The target is a response regulator from Cyanophyceae containing a CheY-like receiver domain and an HTH DNA-binding domain.

Target sequence, which may cover only one domain: MLSCQNPLLRVLVVDDHELTRVSLKLALSAQSQIDIVGLASNGKEAIEMVERYRPDVIILDLQMPVMDGLSASTHIKSIEPTTQIIAYSSVEDPQLEVMSQTAPIDVFCKKDTATKDLINLVKEMGDRKTNPLDGRANTSGND

Starting minibinder sequence: FDWDEIEKVILENARQLRKYEKLLKKDPNNFYNQFEYRMYQKQFDEVVEVYEAEVAKEGKMERRRKFLKRLAKIL

Predicted starting complex, target first:
Amino acid sequence: MLSCQNPLLRVLVVDDHELTRVSLKLALSAQSQIDIVGLASNGKEAIEMVERYRPDVIILDLQMPVMDGLSASTHIKSIEPTTQIIAYSSVEDPQLEVMSQTAPIDVFCKKDTATKDLINLVKEMGDRKTNPLDGRANTSGND
Amino acid sequence: FDWDEIEKVILENARQLRKYEKLLKKDPNNFYNQFEYRMYQKQFDEVVEVYEAEVAKEGKMERRRKFLKRLAKIL
């Protein structure tokens, strides 16, 4: 059974480039299932917004600065372990492999990937957070 | 729906595309510039798609016509 009209997926966008942040907001907000709860320009703002808004999914730019993104992802998972983090950066960057070893990133997505694919990924990640095997059990964590 | 915001974002993405097109003309093998160009092209295309859908939904064809003239000056 496909999900019915569920509550909106609450999404936080983190990117230090205003144009990218606003472009993503516009593209994602066109989806009836997605609510952009905040736009953060750095890791500190992202952490503060997670504390305030407890988003379901975070799209986290790791392109620049990489160390700020790594630190933010660790703090975010310590605050809200169930929040799903999509790393949004260049796949041809060797730093992406290092980031996967040192940061609690749930999935990686290239910035030059079609936004339709990113939208599908956001929806899939939202389902992982809220979709244990039977959904009504007190099952901790999702796979 | 904020018509001014989306039109501004489309124009800004177009300006970035123009910038990186020029950079790639001078240095075609620059990986960073190739990636930035693809990123801005993707952002431009998706925001334009949102814009065109809303134009069709609300019948804003005169607004679209004026906007496309502005966009053409950048591209």
């Amino acid at each position: 059974m496909l999900s019915c009209q569920n509550p909106l997926l609450r999404v936080l966008v983190v990117d230090d480039h205003e144009l990218t942040r606003v472009s993503l907001k516009l593209a994602l907000s066109a989806q009836s299932q997605i609510d952009i709860v905040g736009l953060a320009s750095n890791g500190k703002e992202a952490i503060e917004m997670v504390e305030r808004y407890r988003p379901d999914v975070i799209i986290l730019d790791l392109q620049m600065p990489v160390m700020d993104g790594l630190s933010a992802s660790t703090h975010i998972k310590s605050i809200e372990p169930t929040t799903q983090i999509i790393a949004y950066s260049s796949v041809e960057d060797p730093q992406l492999e290092v980031m996967s070893q040192t940061a609690p990133i749930d999935v990686f997505c290239k910035k030059d990937t079609a936004t339709k694919d990113l939208i599908n990924l956001v929806k899939e990640m939202g389902d992982r957070k809220t979709n244990p095997l039977d959904g009504r059990a007190n099952t901790s964590g999702n796979d | 729906f904020d018509w001014d915001e989306i039109e501004k974002v489309i124009l800004e993405n177009a300006r970035q595309l123009r910038k990186y097109e020029k950079l790639l003309k001078k240095d075609p093998n620059n990986f960073y510039n190739q990636f930035e160009y693809r990123m801005y092209q993707k952002q431009f295309d998706e925001v334009v798609e949102v814009y065109e859908a809303e134009v069709a939904k609300e019948g804003k064809m005169e607004r679209r016509r004026k906007f496309l003239k502005r966009l053409a000056k950048i591209l």

All structures and outcomes described here are computed predictions, and none comes from an experiment.

Asn13 to Asp, applied to the first helix of the binder, yields a looser predicted binder than the starting design, which serves as the reference. Asn13 lies against target Leu19 and hydrogen-bonds to target Ser23, whereas the Asp design cannot be placed reliably on the target. Asp keeps the shape of Asn but adds a charge and lacks its side-chain hydrogen-bond donor, and either difference could matter.

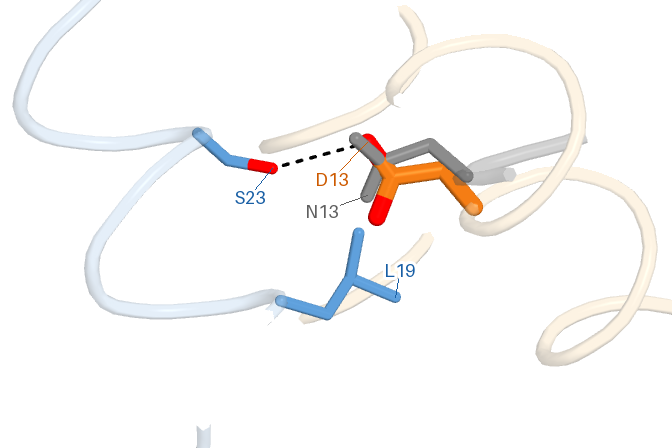
Binder Asn13 to Asp, with the old side chain in gray, the new one in orange, and target Leu19 and Ser23 in blue. In every panel, a dashed line is a polar contact in that particular model; a bond that most other predictions lack is treated as absent in the text.

For Met39 to Glu, in the binder's second helix, the prediction is that binding is sharply down. Met39 rests against target Lys111, and with Glu the binding mode becomes uncertain. Although a nearby lysine might seem to invite an acid, the result suggests that this contact depends on nonpolar packing.

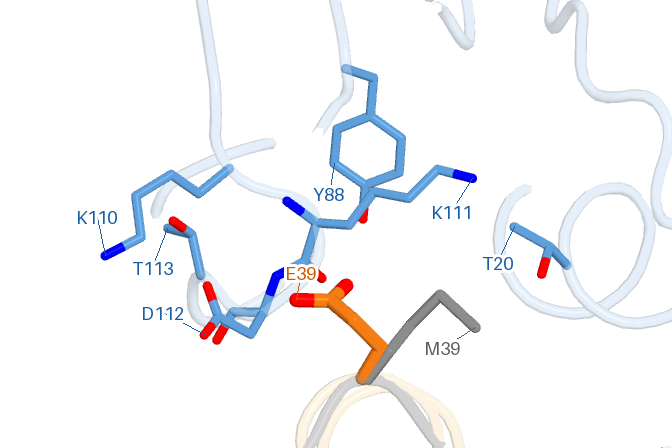
Met39 to Glu, laid onto the reference pose, with target Thr20, Tyr88 and Lys110 through Thr113.

If the binder undergoes the substitution Glu49 to Asp, its complex with the target is expected to form about as readily as that of the reference. Neither residue makes a persistent target contact from this second-helix position, which may be why a shorter side chain of the same charge is tolerated. The reference keeps Glu49.

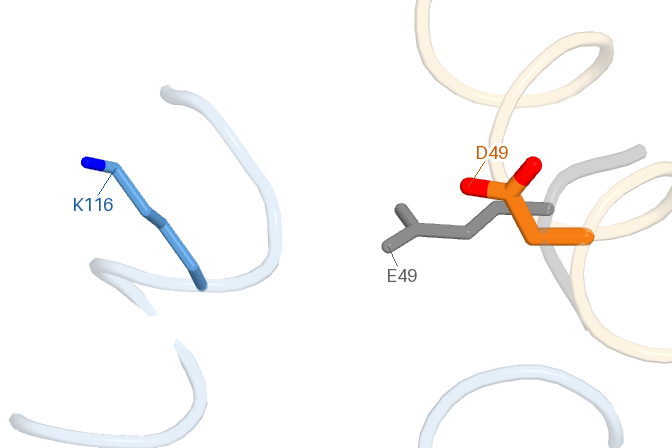
Glu49 to Asp, shown with target Lys116.

Given Met39 to Asp, the binder is predicted to bind the target far worse. The packing against target Lys111 gives way to a complex with no dependable arrangement. Both acids thus fare alike despite their different lengths, consistent with a cost for putting a carboxylate where a flexible, hydrophobic side chain sits.

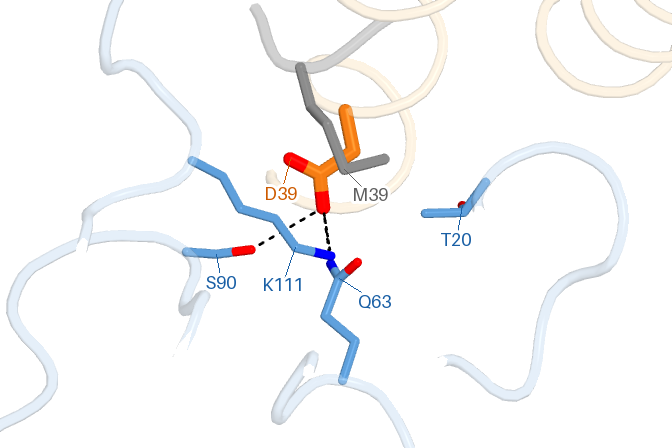
Met39 to Asp, shown with target Thr20, Gln63, Ser90 and Lys111.

The computed affinity of the Glu12 to Phe design comes out far behind that of the reference. Glu12, on the first helix, touches target Leu19, but the Phe design finds no convincing fit. A hydrophobic neighbor does not guarantee room for a ring; Glu may suit the site by offering its methylene groups to the leucine while its charge stays in water.

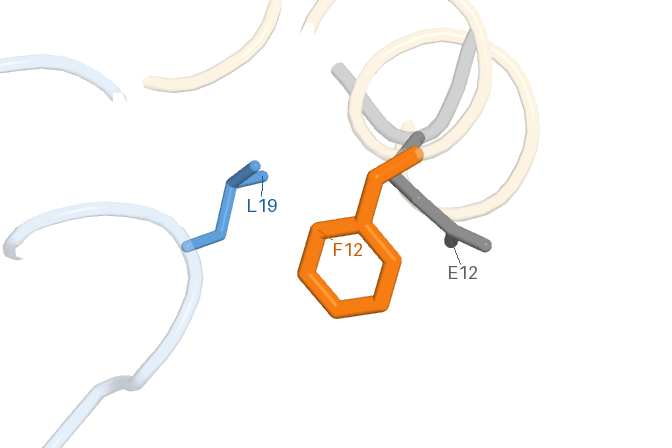
Glu12 to Phe, shown with target Leu19.

Tyr40 to Val is predicted to be affinity-reducing. Tyr40 reaches from the second helix to target Leu19, whereas Val makes no lasting contact with the target, and binder Gln43 also stops packing against target Thr20. The short, branched side chain probably cannot span the distance that the aromatic ring covers.

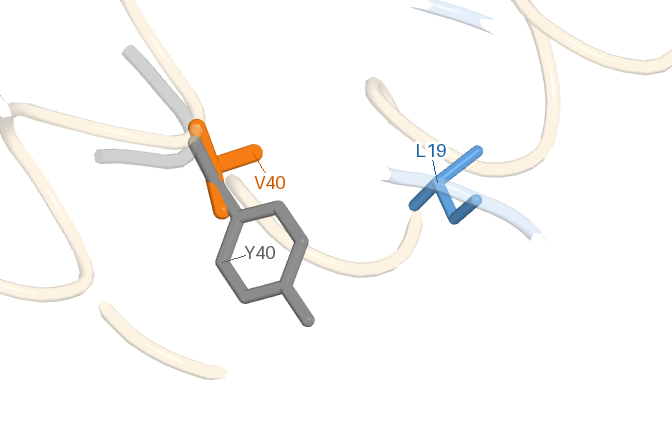
Tyr40 to Val, shown with target Leu19.

Asn13 to Met yields a binder modelled as looser than the reference. Met preserves the contact with target Leu19 but loses the hydrogen bond to target Ser23, and binder Val9 no longer packs against target Ser23 and Leu26. Together with the Asp result, this suggests that position 13 needs a compact, neutral side chain able to hydrogen-bond.

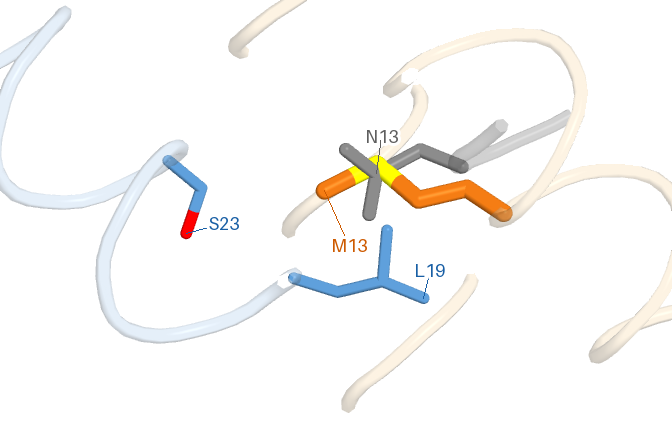
Asn13 to Met, shown with target Leu19 and Ser23.

For Gln43 to Tyr, predicted binding is up. Gln43, on the second helix, hydrogen-bonds to target Thr20 and lies against both Thr20 and Ser23. Tyr gives up that bond but keeps the packing and extends it to target Leu24. Binder Met39 and Tyr40 now also meet target Thr20, and binder Val47 reaches target Leu26, although binder Lys42 loses its packing with target Asp112. The ring appears to fill this part of the surface more completely, outweighing the lost polar contact. This design becomes the reference.

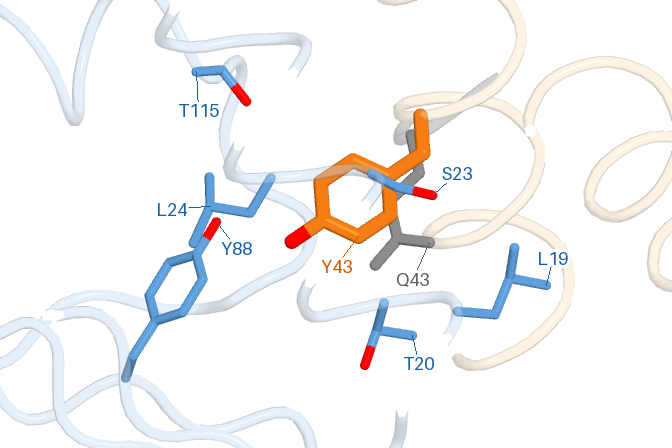
Gln43 to Tyr, shown with target Leu19, Thr20, Ser23, Leu24, Tyr88 and Thr115.

If the binder's Arg38 is changed to Pro, the complex is expected to form much less readily. Arg38 makes a salt bridge with target Asp112, and the Pro design has no well-defined position on the target. Proline both removes the positive charge and tends to disrupt a helix, here the second, so the two effects cannot be separated.

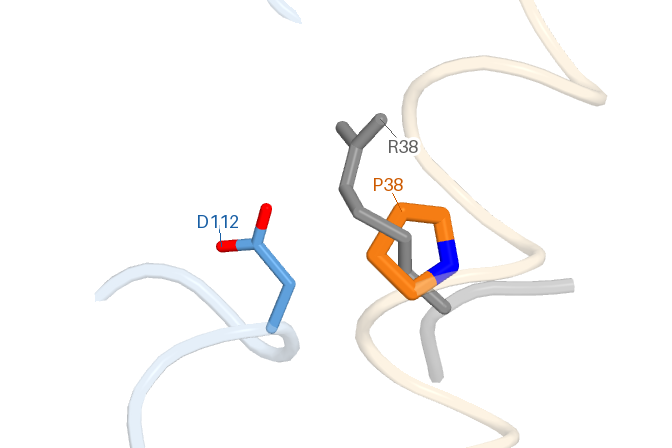
Arg38 to Pro, laid onto the reference pose, with target Asp112.

Given Glu46 to Thr, the binder is predicted to bind worse. In the reference, this second-helix Glu packs against target Thr115 and hydrogen-bonds to its side chain and backbone. Thr keeps the packing and the side-chain bond and adds contact with target Ala27, but the backbone bond disappears. So do the contacts of binder Met39 and Tyr40 with target Thr20 and of binder Val47 with target Leu26, suggesting that the shorter residue changes how the helix sits.

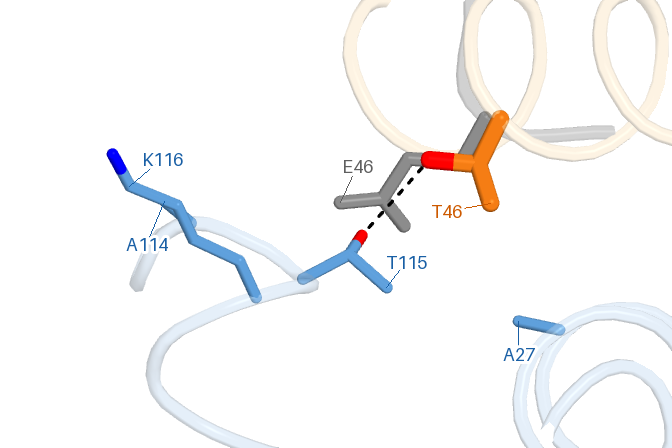
Glu46 to Thr, shown with target Ala27, Ala114, Thr115 and Lys116.

The modelled affinity of the Phe31 to Trp design, set against the reference, comes out about even. Phe31, early in the second helix, contacts target Glu92, while the larger Trp has no consistent partner on the target. That contact therefore seems to contribute little, and the substitution is not carried forward.

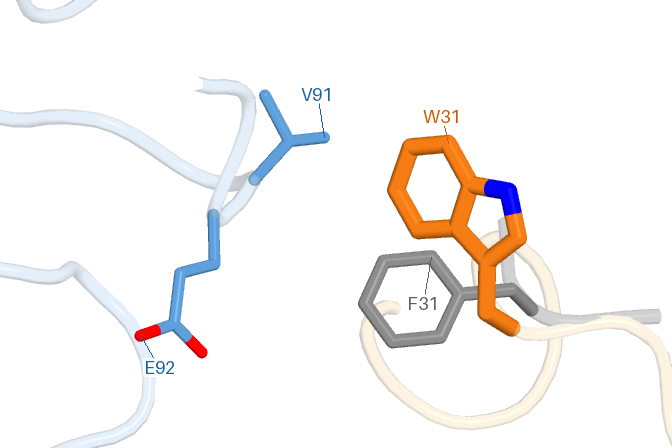
Phe31 to Trp, shown with target Val91 and Glu92.

Val9 to Met is computed to be strongly affinity-reducing. From the first helix, Val9 nestles against Val22, Ser23 and Leu26 on a target helix; with Met, no reliable complex emerges. Both side chains are hydrophobic, so the likely difficulty is shape, with the longer Met crowding a place where the helices approach closely.

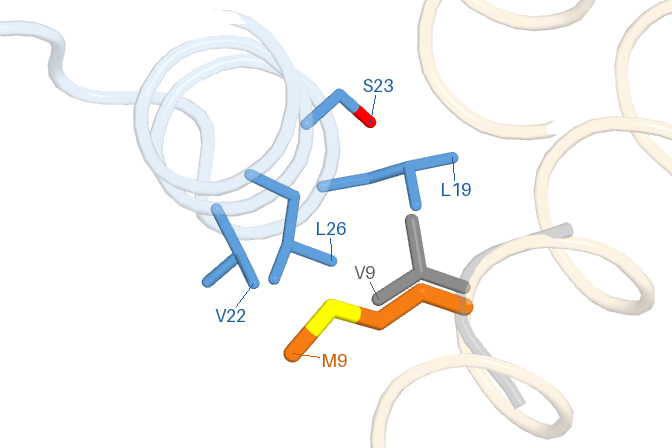
Val9 to Met, laid onto the reference pose, with target Leu19, Val22, Ser23 and Leu26.

Asn13 to Met, now applied to the reference carrying Tyr43, yields a much looser predicted binder. Asn13 still touches target Leu19 and hydrogen-bonds to target Ser23 in this background, and this time the placement of the Met design is uncertain altogether. The added packing around binder Tyr43 does not appear to make the Asn dispensable.

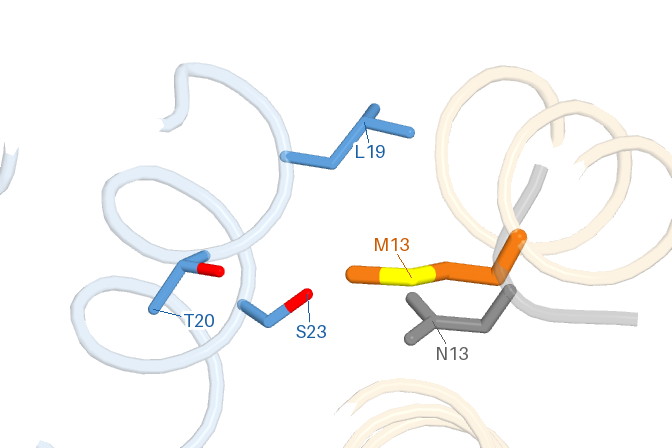
Asn13 to Met, shown with target Leu19, Thr20 and Ser23.

For Glu12 to Tyr, computed binding is down by a wide margin. Glu12 lies against target Leu19 in the reference, but the Tyr design is too uncertainly placed for its contacts to be read. Tyr fares as Phe does despite its hydroxyl, pointing to aromatic bulk, loss of the negative charge, or both.

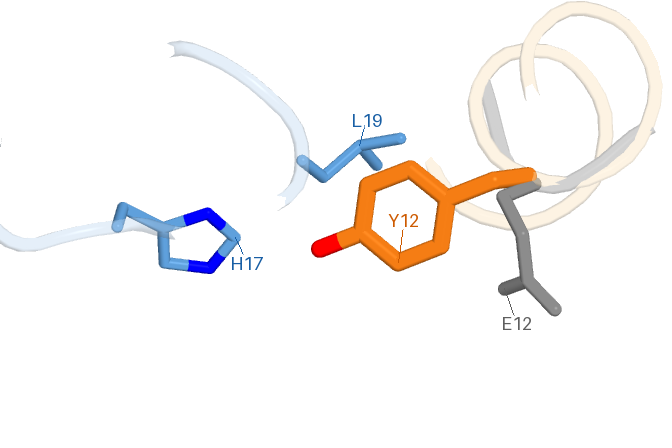
Glu12 to Tyr, laid onto the reference pose, with target His17 and Leu19.

If the binder undergoes the substitution Tyr43 to His, its complex is predicted to form far less readily. Tyr43 covers target Thr20, Ser23 and Leu24, whereas His leaves the binding mode unresolved. A ring alone seems insufficient here, as the smaller, more polar imidazole probably cannot reproduce the packing of tyrosine.

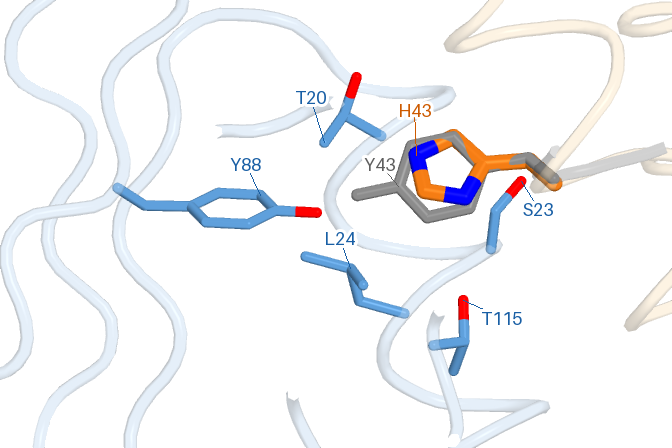
Tyr43 to His, shown with target Thr20, Ser23, Leu24, Tyr88 and Thr115.

Given Val47 to Leu, the binder is expected to bind the target better. Leu retains the contacts that this second-helix Val makes with target Ser23 and Leu26 and also reaches target Ala27, while binder Glu5 gains contact with target Leu26. Unlike position 9, this site appears to have room for a longer hydrophobic side chain, and the greater helix propensity of Leu may also help. The design with Tyr43 and Leu47 becomes the reference.

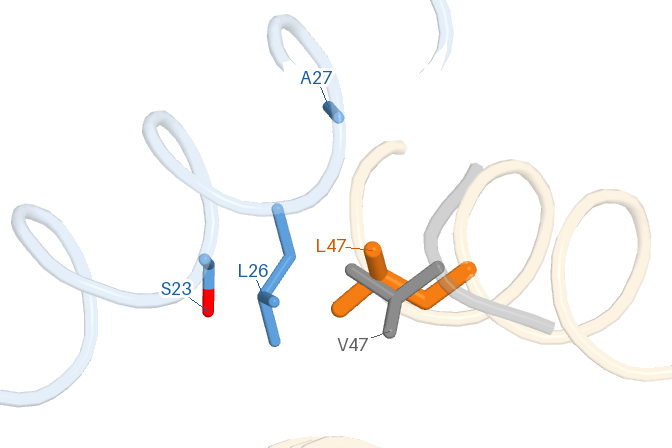
Val47 to Leu, shown with target Ser23, Leu26 and Ala27.

The predicted affinity of the Phe31 to Glu design comes out roughly level with the reference. Phe31 now only grazes target Glu92, and Glu forms no stable contact. Tolerance of an acid near another acid suggests that the side chain can stay in solvent. The reference is unchanged.

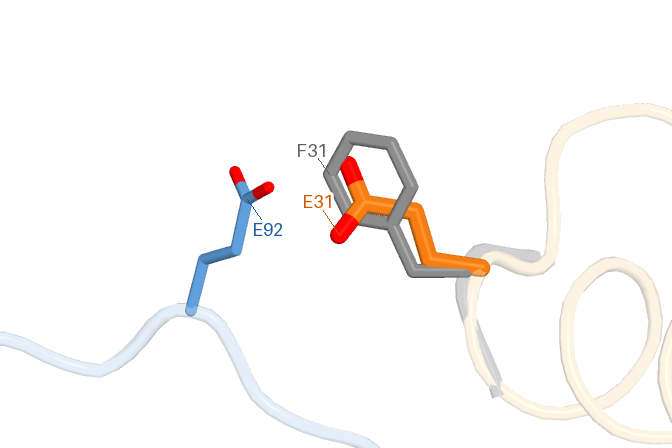
Phe31 to Glu, shown with target Glu92.

Lys42 to Ser is predicted to be affinity-enhancing. On the second helix, Lys42 hydrogen-bonds to target Tyr88 and to the backbone of target Lys111 and Thr113, and it touches target Ala114. Ser instead engages target Thr115 through backbone and side-chain hydrogen bonds. Binder Tyr43 now bonds to target Tyr88, and binder Glu46 trades its hydrogen bonds with target Thr115 for a salt bridge to target Lys116 and packing against target Ile119. Binder Met39 loses contact with target Thr20. Although Lys is well connected, a small polar residue may let its neighbors settle more favorably. This design becomes the reference.

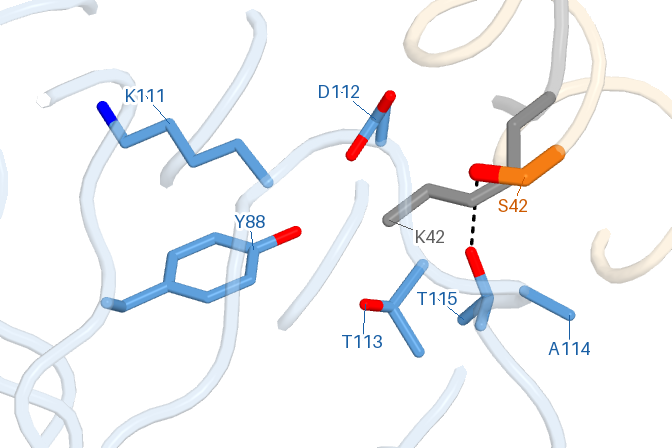
Lys42 to Ser, shown with target Tyr88 and Lys111 through Thr115.

Phe31 to His yields a binder predicted to be about equivalent to the reference. Phe31 has no sustained target contact in this background, and His only brushes target Glu92. As with Trp and Glu, the result fits a peripheral position, and Phe31 is retained.

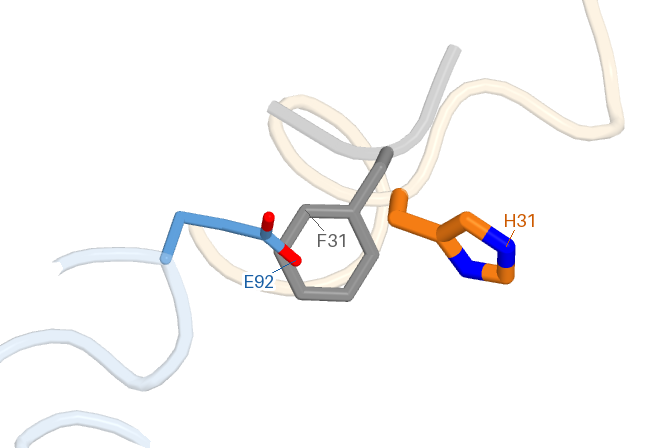
Phe31 to His, shown with target Glu92.

The best design overall combines Gln43 to Tyr, Val47 to Leu and Lys42 to Ser. It is predicted to bind far better than the starting design, and its interface is modelled with confidence.

Final sequence: FDWDEIEKVILENARQLRKYEKLLKKDPNNFYNQFEYRMYQSYFDELVEVYEAEVAKEGKMERRRKFLKRLAKIL

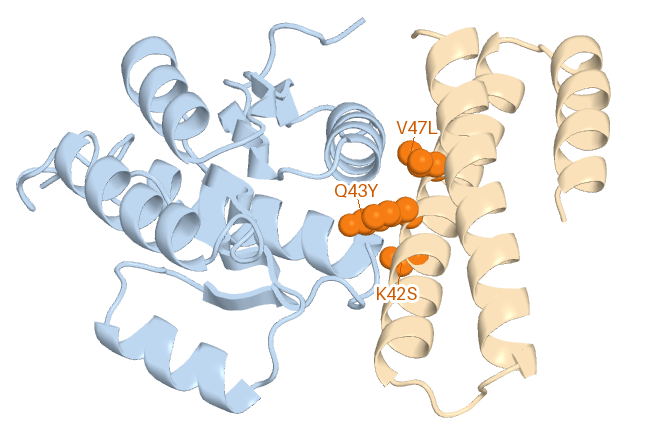
The final complex, with the target in pale blue, the binder in pale orange, and the substituted Ser42, Tyr43 and Leu47 side chains as orange spheres.

The predictions favor a binder whose second helix fits closely against both the target helix spanning Leu19 to Ala30 and the target segment from Lys111 to Ile119. Binder position 43 is best served by Tyr, which packs against target Thr20, Ser23 and Leu24 and can bond to target Tyr88. Position 47 favors the hydrophobic reach of Leu, and position 42 a small polar Ser directed at target Thr115. The preferred supporting residues are nonpolar Met39 against target Lys111, Arg38 paired with target Asp112, aromatic Tyr40 against target Leu19, and the long, acidic Glu46 beside target Thr115 and Lys116. On the binder's first helix, the predictions favor compact Val9, Glu12 and the neutral amide of Asn13.

Binder Glu5, Ile6, Phe35 and Val50 also contact the target, but their preferences are untested. Position 31 accepts varied side chains without predicted gain. Glu49 tolerates Asp in the starting design, though that may not hold in the final one, where it forms a salt bridge with target Lys116. The predictions disfavor acids at binder position 39, aromatic rings at 12, Met at 9, Asp or Met at 13, Pro at 38, and the smaller residues Val at 40, His at 43 and Thr at 46.